The target was a cupin domain-containing protein from Streptosporangiaceae.

Target sequence, possibly one domain of the full protein: EVVTFRHPGGGSARLLVGTDAPAILELWDWRLGPGEHHDGDAHPAGTREMLTVLEGQLTLSVYGRSHVVGPGEAVVFSADRPHRYANEHDEPLRFVMVVTEPPAPPDVLAENPHMTDE

Starting nanobody, numbered sequentially rather than by an antibody scheme: QVQLQESGGGLVQAGGSLRLSCAASGRTFSSYTMGWFRQAPGKEREFVTAIVRGSGLTNYADSVKGRFTISRDNAKNTAYLQMNSLKPEDTAVYYCAGGRSSRLQDRGAAEYWGQGTQVTVSS

In silico complex, binder last:
Amino acid sequence: EVVTFRHPGGGSARLLVGTDAPAILELWDWRLGPGEHHDGDAHPAGTREMLTVLEGQLTLSVYGRSHVVGPGEAVVFSADRPHRYANEHDEPLRFVMVVTEPPAPPDVLAENPHMTDE
Amino acid sequence: QVQLQESGGGLVQAGGSLRLSCAASGRTFSSYTMGWFRQAPGKEREFVTAIVRGSGLTNYADSVKGRFTISRDNAKNTAYLQMNSLKPEDTAVYYCAGGRSSRLQDRGAAEYWGQGTQVTVSS
């Protein structure tokens, strides 16, 4: 069953399908009404997002740049930095998006600055 | 390796509120979707809510929508469950869980579990 997720600032997203660990691959169906936006925090290192717009116009902002993506157009970007999806237009926005996270790197060292049992 | 520790459970009257905390150890808390499950006596463990890594998107079981709120503070490696308008039916052991999958309720998606904290709601 497909689960609908929501953000307090508006908008919704449905996780259509995804893989299990160790490599994460997820397909999302996003909807933003007029004037709605979603600010994404930096995802884990190496995370990439690829999307295509089905309806409306997406304004995608990734640190220092904005891109307008229209129906039938697609973009890919590094999502391991702050980013924003916005609908700055009067019509509903719908886009589908793939999220890919690489497997965690091998554990080299665990950092614990306060481990002092001696 | 990640360890999860719940706190904040207890006895409360119907209509009351409680706030549960889930403290995580380990260096990658922000990379995990965090969530809460509960198990009442004689019943199977059920999904309550989750908050997705990175995006902060949330999902709630229908039985708790509008009454419960999940949140997280990545600087403190802690997830929270604010429970308002509690009902006797909310009585259960509540478990914190974490995993990399955005759909934490899927079988095997929750990779880490706390030991549970009892919430009892009296009439």
């Amino acid at each position: 069953e497909v689960v609908t997720f929501r953000h307090p600032g508006g908008g919704s997203a449905r996780l259509l399908v995804g893989t299990d660990a160790p490599a994460i691959l997820e397909l999302w169906d996003w909807r933003l009404g007029p004037g709605e936006h979603h600010d994404g925090d930096a995802h884990p290192a190496g995370t990439r997002e690829m999307l295509t717009v089905l309806e409306g116009q997406l304004t995608l902002s990734v640190y220092g740049r904005s891109h307008v993506v229209g129906p039938g157009e697609a973009v890919v970007f590094s999502a391991d930095r702050p980013h924003r999806y916005a609908n700055e237009h009067d019509e509903p926005l719908r886009f589908v998006m793939v999220v890919t996270e690489p497997p965690a790197p091998p554990d080299v060292l665990a950092e614990n600055p306060h481990m002092t049992d001696e | 390796q990640v360890q999860l520790q719940e706190s904040g459970g207890g006895l409360v009257q119907a209509g009351g509120s409680l706030r549960l905390s889930c403290a995580a150890s380990g260096r990658t808390f922000s990379s995990y979707t965090m969530g809460w499950f509960r198990q009442a006596p004689g019943k199977e463990r059920e999904f309550v809510t989750a908050i997705v890594r990175g995006s902060g998107l949330t999902n709630y079981a229908d039985s708790v929508k509008g009454r419960f709120t999940i949140s997280r503070d990545n600087a403190k490696n802690t997830a929270y469950l604010q429970m308002n308008s509690l009902k006797p039916e909310d009585t259960a052991v509540y478990y914190c869980a974490g995993g990399r999958s955005s759909r934490l309720q899927d079988r095997g998606a929750a990779e880490y579990w706390g030991q549970g904290t009892q919430v009892t709601v009296s009439s």

All structures and binding outcomes here came from computational predictions, not from measurements.

## Variant 1: p.Ser102Ala

Ser102, in the binder's CDR3, hydrogen-bonded to target Glu26 through both its backbone and its side chain, and rested against target Trp28. Replacing it with alanine was predicted to leave binding about the same, so the starting design remained the parent sequence.

Ala102 kept the Trp28 contact but lost the bonds to Glu26, and binder Asn59 lost its hydrogen bond to the backbone of target Thr4. These bonds apparently added little net benefit, as can happen when polar groups bond equally well to water.

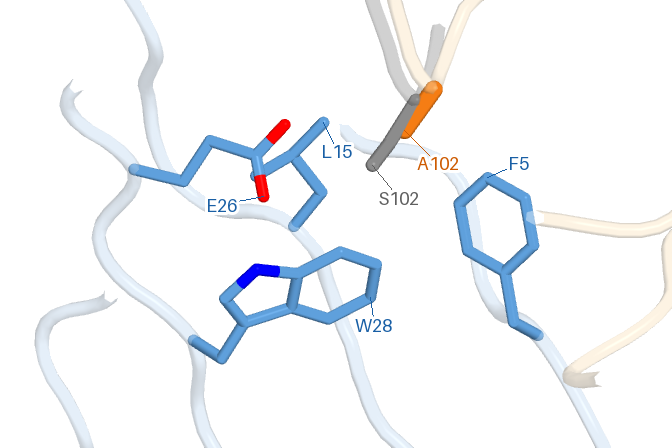
The p.Ser102Ala edit near target Phe5, Leu15, Glu26 and Trp28, with the old side chain in gray, the new one in orange and target residues in blue. The close-ups each come from a single predicted structure, whose polar contacts are dashed; some don't hold up in repeat predictions, and the text doesn't count them.

## Variant 2: p.Gly108Glu

Gly108, further along CDR3, had no lasting contact with the target. The edit to glutamate was computed to be favorable, and this variant became the parent sequence.

Glu108 made no steady contact either, so the interface offered no direct explanation. Replacing a flexible glycine may have helped the loop hold a useful shape.

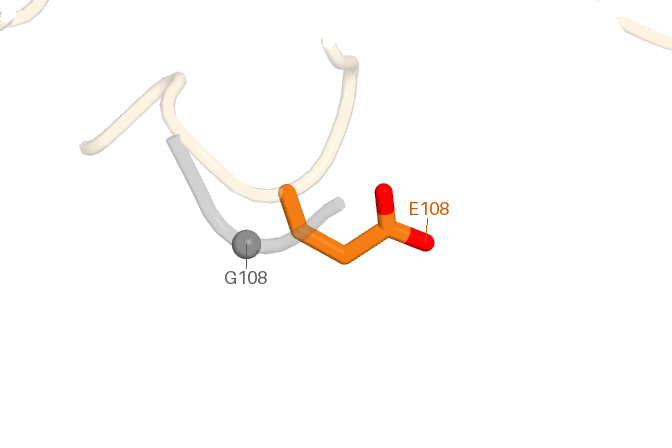
The p.Gly108Glu edit, with no target residue near enough to be drawn.

## Variant 3: p.Tyr112Gln

Binder Tyr112, at the end of CDR3, did not consistently touch the target. With glutamine in its place, predicted binding was essentially unchanged, and the edit was set aside.

Gln112 also stayed free of steady contacts, suggesting that the interface had no need for an aromatic ring here.

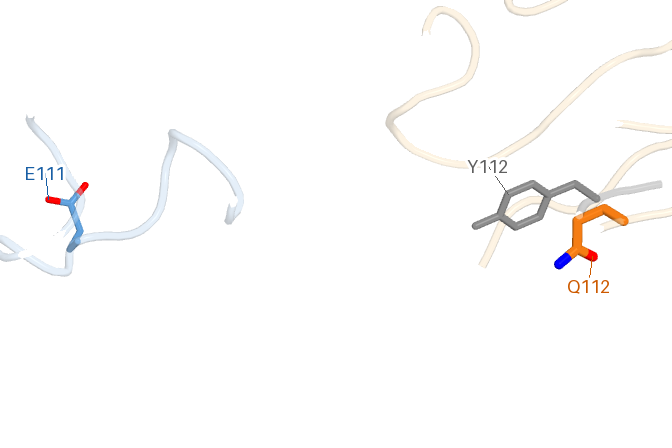
The p.Tyr112Gln edit, shown with target Glu111.

## Variant 4: p.Ser55Lys

Ser55, in CDR2, formed a backbone hydrogen bond to target His38. Lysine at this position was computed to be neutral, and the parent sequence stood.

Lys55 kept that bond and reached much further into the target. It lay against Trp30, His38, His43 and Tyr85, hydrogen-bonded to His43, His83 and Tyr85, and formed a salt bridge with Glu49. Meanwhile, binder Ser31 lost contact with target Pro44, and binder Leu57 with target Arg6. Those losses, together with the cost of stripping water from a charged group, may have canceled the gains.

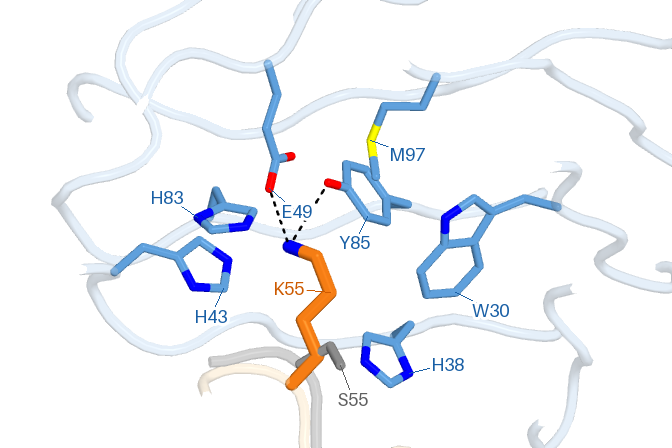
The p.Ser55Lys edit among target Trp30, His38, His43, Glu49, His83, Tyr85 and Met97.

## Variant 5: p.Gly54Arg

The neighboring CDR2 residue, Gly54, shared a backbone-to-backbone hydrogen bond with Asp41 in a target loop. Introducing arginine was predicted to weaken binding, and the edit was dropped.

Arg54 hydrogen-bonded to target His43, pressed against His43 and Pro44, and formed a salt bridge with Glu101. However, the backbone bond to Asp41 disappeared, as did the contact between binder Ser31 and target Pro44. Accommodating so long a side chain probably disturbed the close approach of the two backbones.

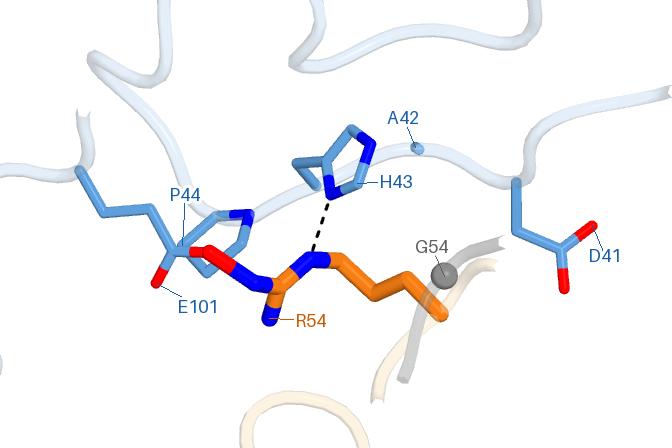
The p.Gly54Arg edit beside target Asp41, Ala42, His43, Pro44 and Glu101.

## Variant 6: p.Gly56Asp

Gly56, also in CDR2, only grazed target His7. An aspartate here was predicted to stabilize the complex, and it joined Glu108 in the parent sequence.

Asp56 settled against target Pro8, and binder Leu57 gained a contact with target Ala13 while giving up Arg6. The binder also lost the Ser31 contact with target Pro44 and the Ser55 backbone bond to target His38. With no salt bridge appearing, the benefit may have come less from charge than from replacing glycine with a residue that restrained the loop and offered some contact surface.

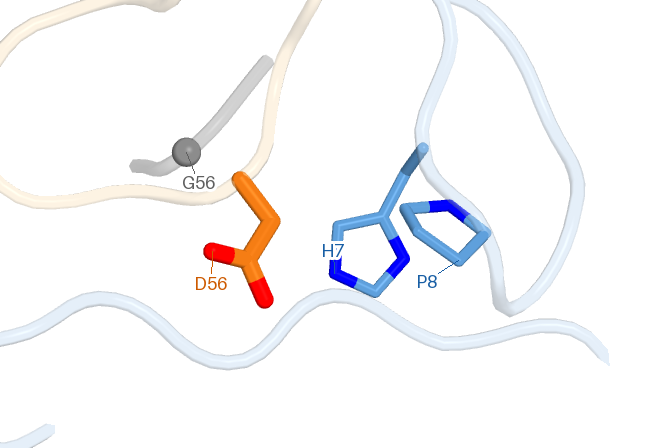
The p.Gly56Asp edit next to target His7 and Pro8.

## Variant 7: p.Thr33Asn/p.Arg53Lys

Thr33, in CDR1, had no steady target contact, whereas Arg53, in CDR2, formed salt bridges with target Glu26 and Glu101 and lay against the latter. Together, the edits to asparagine and lysine were predicted to strengthen binding, and both were carried forward.

Asn33 likewise made no steady contact. Lys53 kept the Glu101 salt bridge, lost the one to Glu26 and leaned on target Pro44. Elsewhere, binder Arg100 picked up target Pro22, and binder Leu57 lost target Trp28. A positive charge remained a natural match for this acidic patch, but this variant alone could not show which edit mattered.

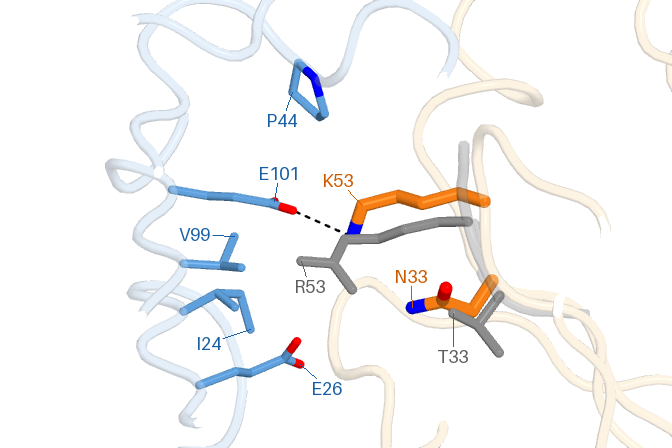
The p.Thr33Asn/p.Arg53Lys edits, with target Ile24, Glu26, Pro44, Val99 and Glu101.

## Variant 8: p.Ser55Gly

By this point, binder Ser55 only brushed target His38 and Asp39. Removing its side chain made no appreciable difference to predicted binding, so serine stayed.

Gly55 had no steady target contact, although binder Asp56 gained a hydrogen bond to target His7. Since both lysine and glycine had been tolerated, position 55 seemed to place few demands on its side chain.

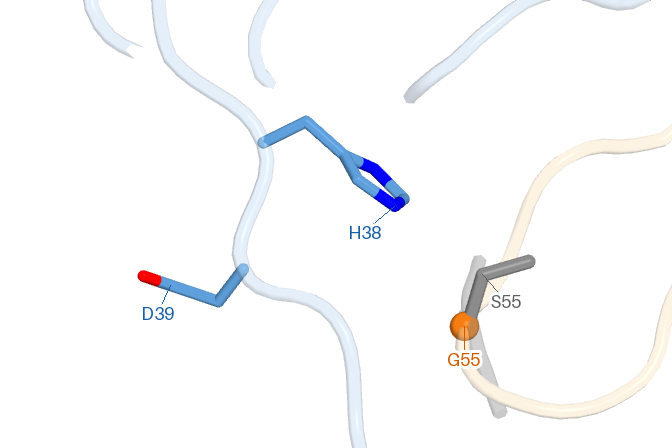
The p.Ser55Gly edit near target His38 and Asp39.

## Variant 9: p.Lys53Arg

Binder Lys53 touched target Pro44 and paired with target Glu101. Restoring the original arginine, with Asn33 still present, was computed to be neither favorable nor unfavorable. The parent sequence kept lysine.

Arg53 retained the Glu101 salt bridge without the Pro44 contact, so either basic residue appeared to serve. This hinted that the gain in variant 7 owed more to Asn33, perhaps through an indirect effect on the binder's loops, although that edit was never tested alone.

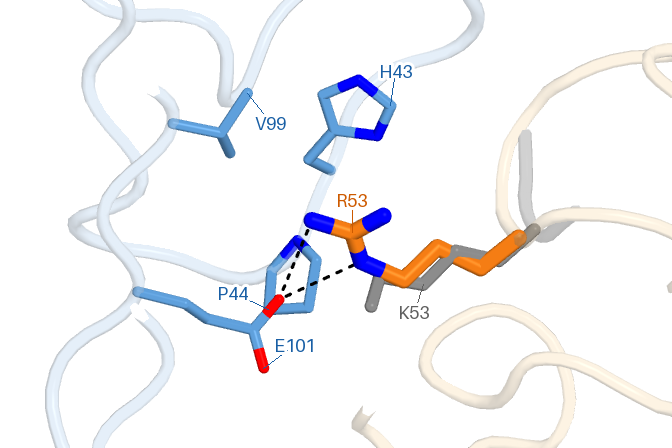
The p.Lys53Arg edit beside target His43, Pro44, Val99 and Glu101.

## Variant 10: p.Gly26Pro

Gly26, at the start of CDR1, made no sustained contact with the target. The complex was predicted to be about as stable with proline there, and the edit was not kept.

Pro26 just skimmed Ala110 in the target's C-terminal stretch. Proline restricts the backbone, but any stiffening was probably too far from the main interface to matter.

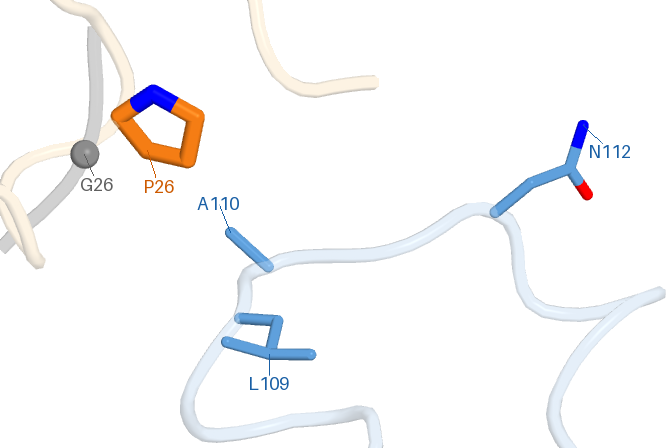
The p.Gly26Pro edit, with target Leu109, Ala110 and Asn112.

## Variant 11: p.Thr28Leu

Thr28 was another CDR1 residue without a steady partner on the target. Swapping it for leucine left computed binding much as it was, and threonine was retained.

Leu28 found no partner either, and binder Arg100 lost its contact with target Pro22. A greasier side chain presumably offered little without a surface to bury itself against.

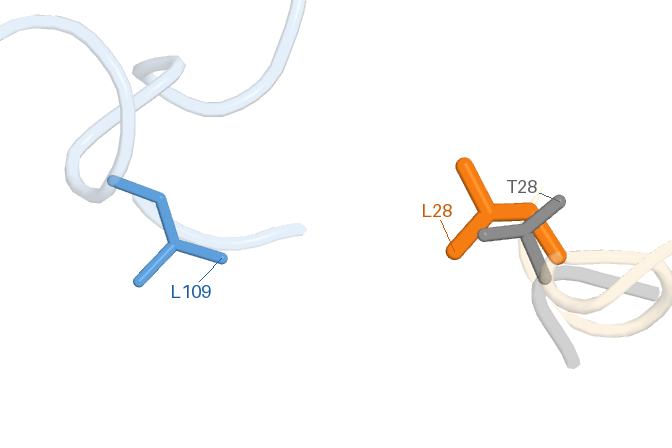
The p.Thr28Leu edit, shown with target Leu109.

## Variant 12: p.Gly54Ala

Binder Gly54 still held its backbone hydrogen bond to target Asp41. Alanine was predicted neither to strengthen nor to weaken binding, leaving the parent sequence unchanged.

Ala54 preserved the bond and added contacts with target Asp41 and His43. Set beside the arginine result, this suggested that a methyl group fitted without disrupting the backbone pairing, whereas a long, charged side chain did not.

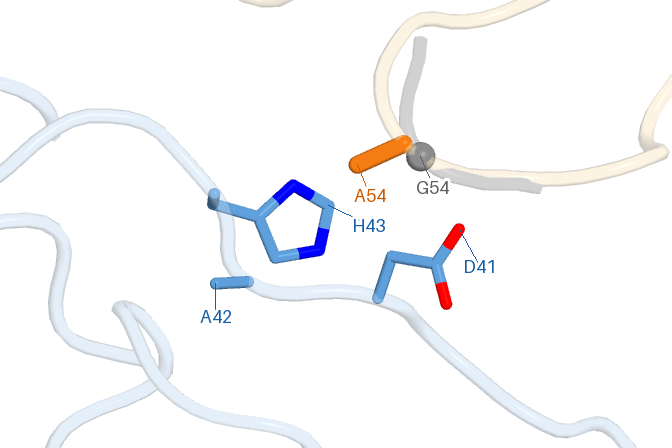
The p.Gly54Ala edit beside target Asp41, Ala42 and His43.

## Variant 13: p.Arg27His

Arg27, in CDR1, had no persistent contact with the target. Its replacement by histidine was computed to have little effect and was not adopted.

His27 was similarly unengaged. Along with the results at binder positions 26 and 28, this implied that the early part of CDR1 contributed little to the interface.

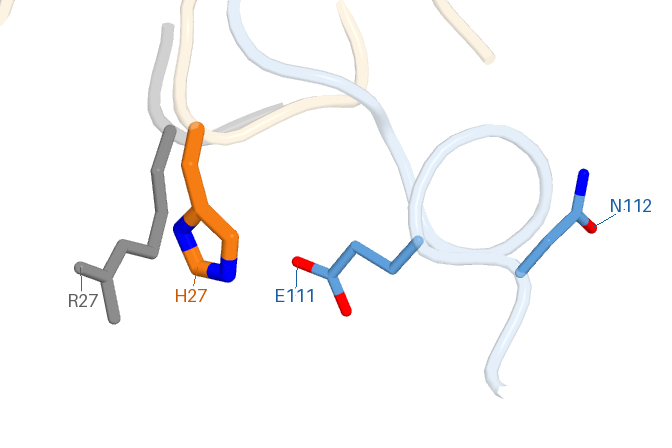
The p.Arg27His edit, with target Glu111 and Asn112.

## Variant 14: p.Asp56Tyr/p.Ala109Val

Asp56, in CDR2, rested on target Pro8, while Ala109, in CDR3, lightly touched target Asp20. With tyrosine and valine in these places, the predicted stability of the complex held roughly level. Neither edit was carried forward.

Tyr56 traded Pro8 for packing and a hydrogen bond with target Asp41, and Val109 still only grazed Asp20. Binder Ser55 recovered its backbone bond to target His38, while binder Leu57 regained target Arg6 and Trp28 but lost Ala13. CDR2 seemed to have found a comparable alternative fit that did not need a negative charge at position 56, though the two edits could have masked each other.

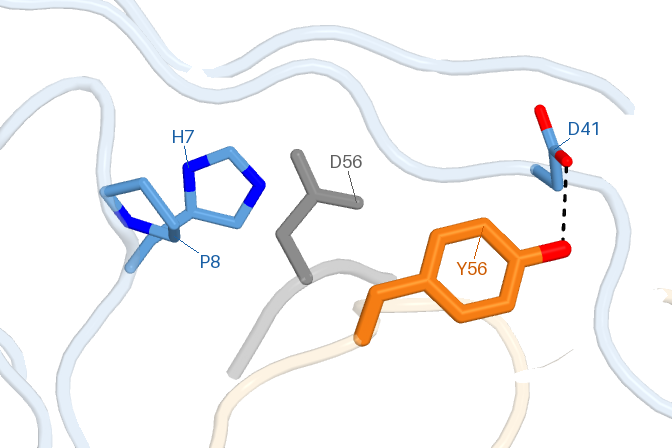
The p.Asp56Tyr edit near target His7, Pro8 and Asp41.

## Variant 15: p.Thr58Trp

Thr58, in CDR2, formed a backbone-to-backbone hydrogen bond with Arg6 in the target's N-terminal strand. Tryptophan here was predicted to destabilize the complex, so the parent sequence kept threonine.

Trp58 maintained the bond and spread over target Arg6, His7 and Pro8, while binder Leu57 regained target Trp28. The contacts alone did not account for the decline. Threonine favors an extended backbone, and a bulky indole may have suited this strand pairing less well.

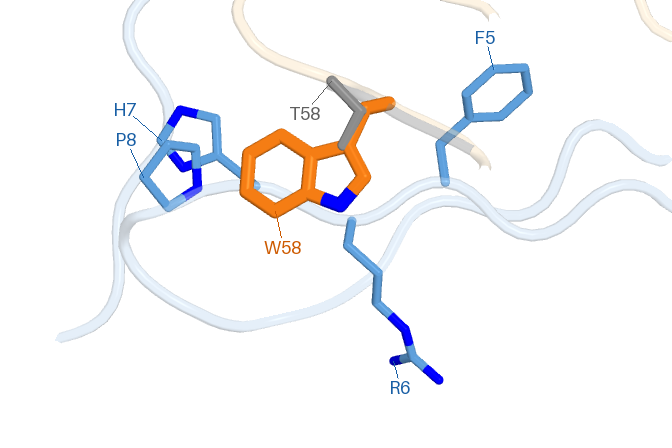
The p.Thr58Trp edit alongside target Phe5, Arg6, His7 and Pro8.

## The resulting design

The best design carried p.Thr33Asn/p.Arg53Lys/p.Gly56Asp/p.Gly108Glu. It was predicted to bind far more strongly than the starting nanobody, with a confidently modelled interface.

Final sequence: QVQLQESGGGLVQAGGSLRLSCAASGRTFSSYNMGWFRQAPGKEREFVTAIVKGSDLTNYADSVKGRFTISRDNAKNTAYLQMNSLKPEDTAVYYCAGGRSSRLQDREAAEYWGQGTQVTVSS

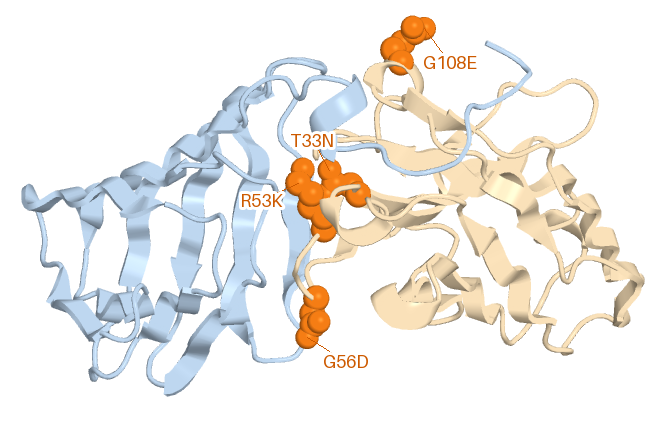
The whole final complex, with the target in pale blue, the binder in pale orange and the side chains that differ from the start as orange spheres.

## What this target wants from a binder

The predictions favored a CDR2 lying along the target's N-terminal strand. Binder Thr58 paired with the backbone of target Arg6, and binder Asn59 bonded to the backbone of target Thr4 while touching Val3 and Phe5. Hydrophobic side chains filled in beside them, with binder Val52 on target Phe5 and binder Leu57 against target Phe5, His7, Ala13, Trp30 and His38. In CDR3, Arg100 covered target Ala21, Pro22 and Ile24, Ser102 met Glu26 and Trp28, and Arg103, Gln105 and Glu111 touched target Leu15, Val3 and Ala21, respectively. Of these binder residues, only Thr58 and Ser102 were varied, so the others' roles rested on modelled contacts alone.

Among the tested binder positions, the predictions supported lysine or arginine at 53 facing target Glu101, glycine or alanine at 54 to preserve the backbone bond to target Asp41, and aspartate, or possibly tyrosine, over glycine at 56. They also favored glutamate at 108 and, less certainly, asparagine at 33, although neither steadily touched the target. Positions 26 to 28, 55, 102 and 112 tolerated the substitutions tried. The edits to avoid were arginine at 54 and tryptophan at 58, both of which put a large side chain where binder and target backbones met and weakened predicted binding despite adding contacts.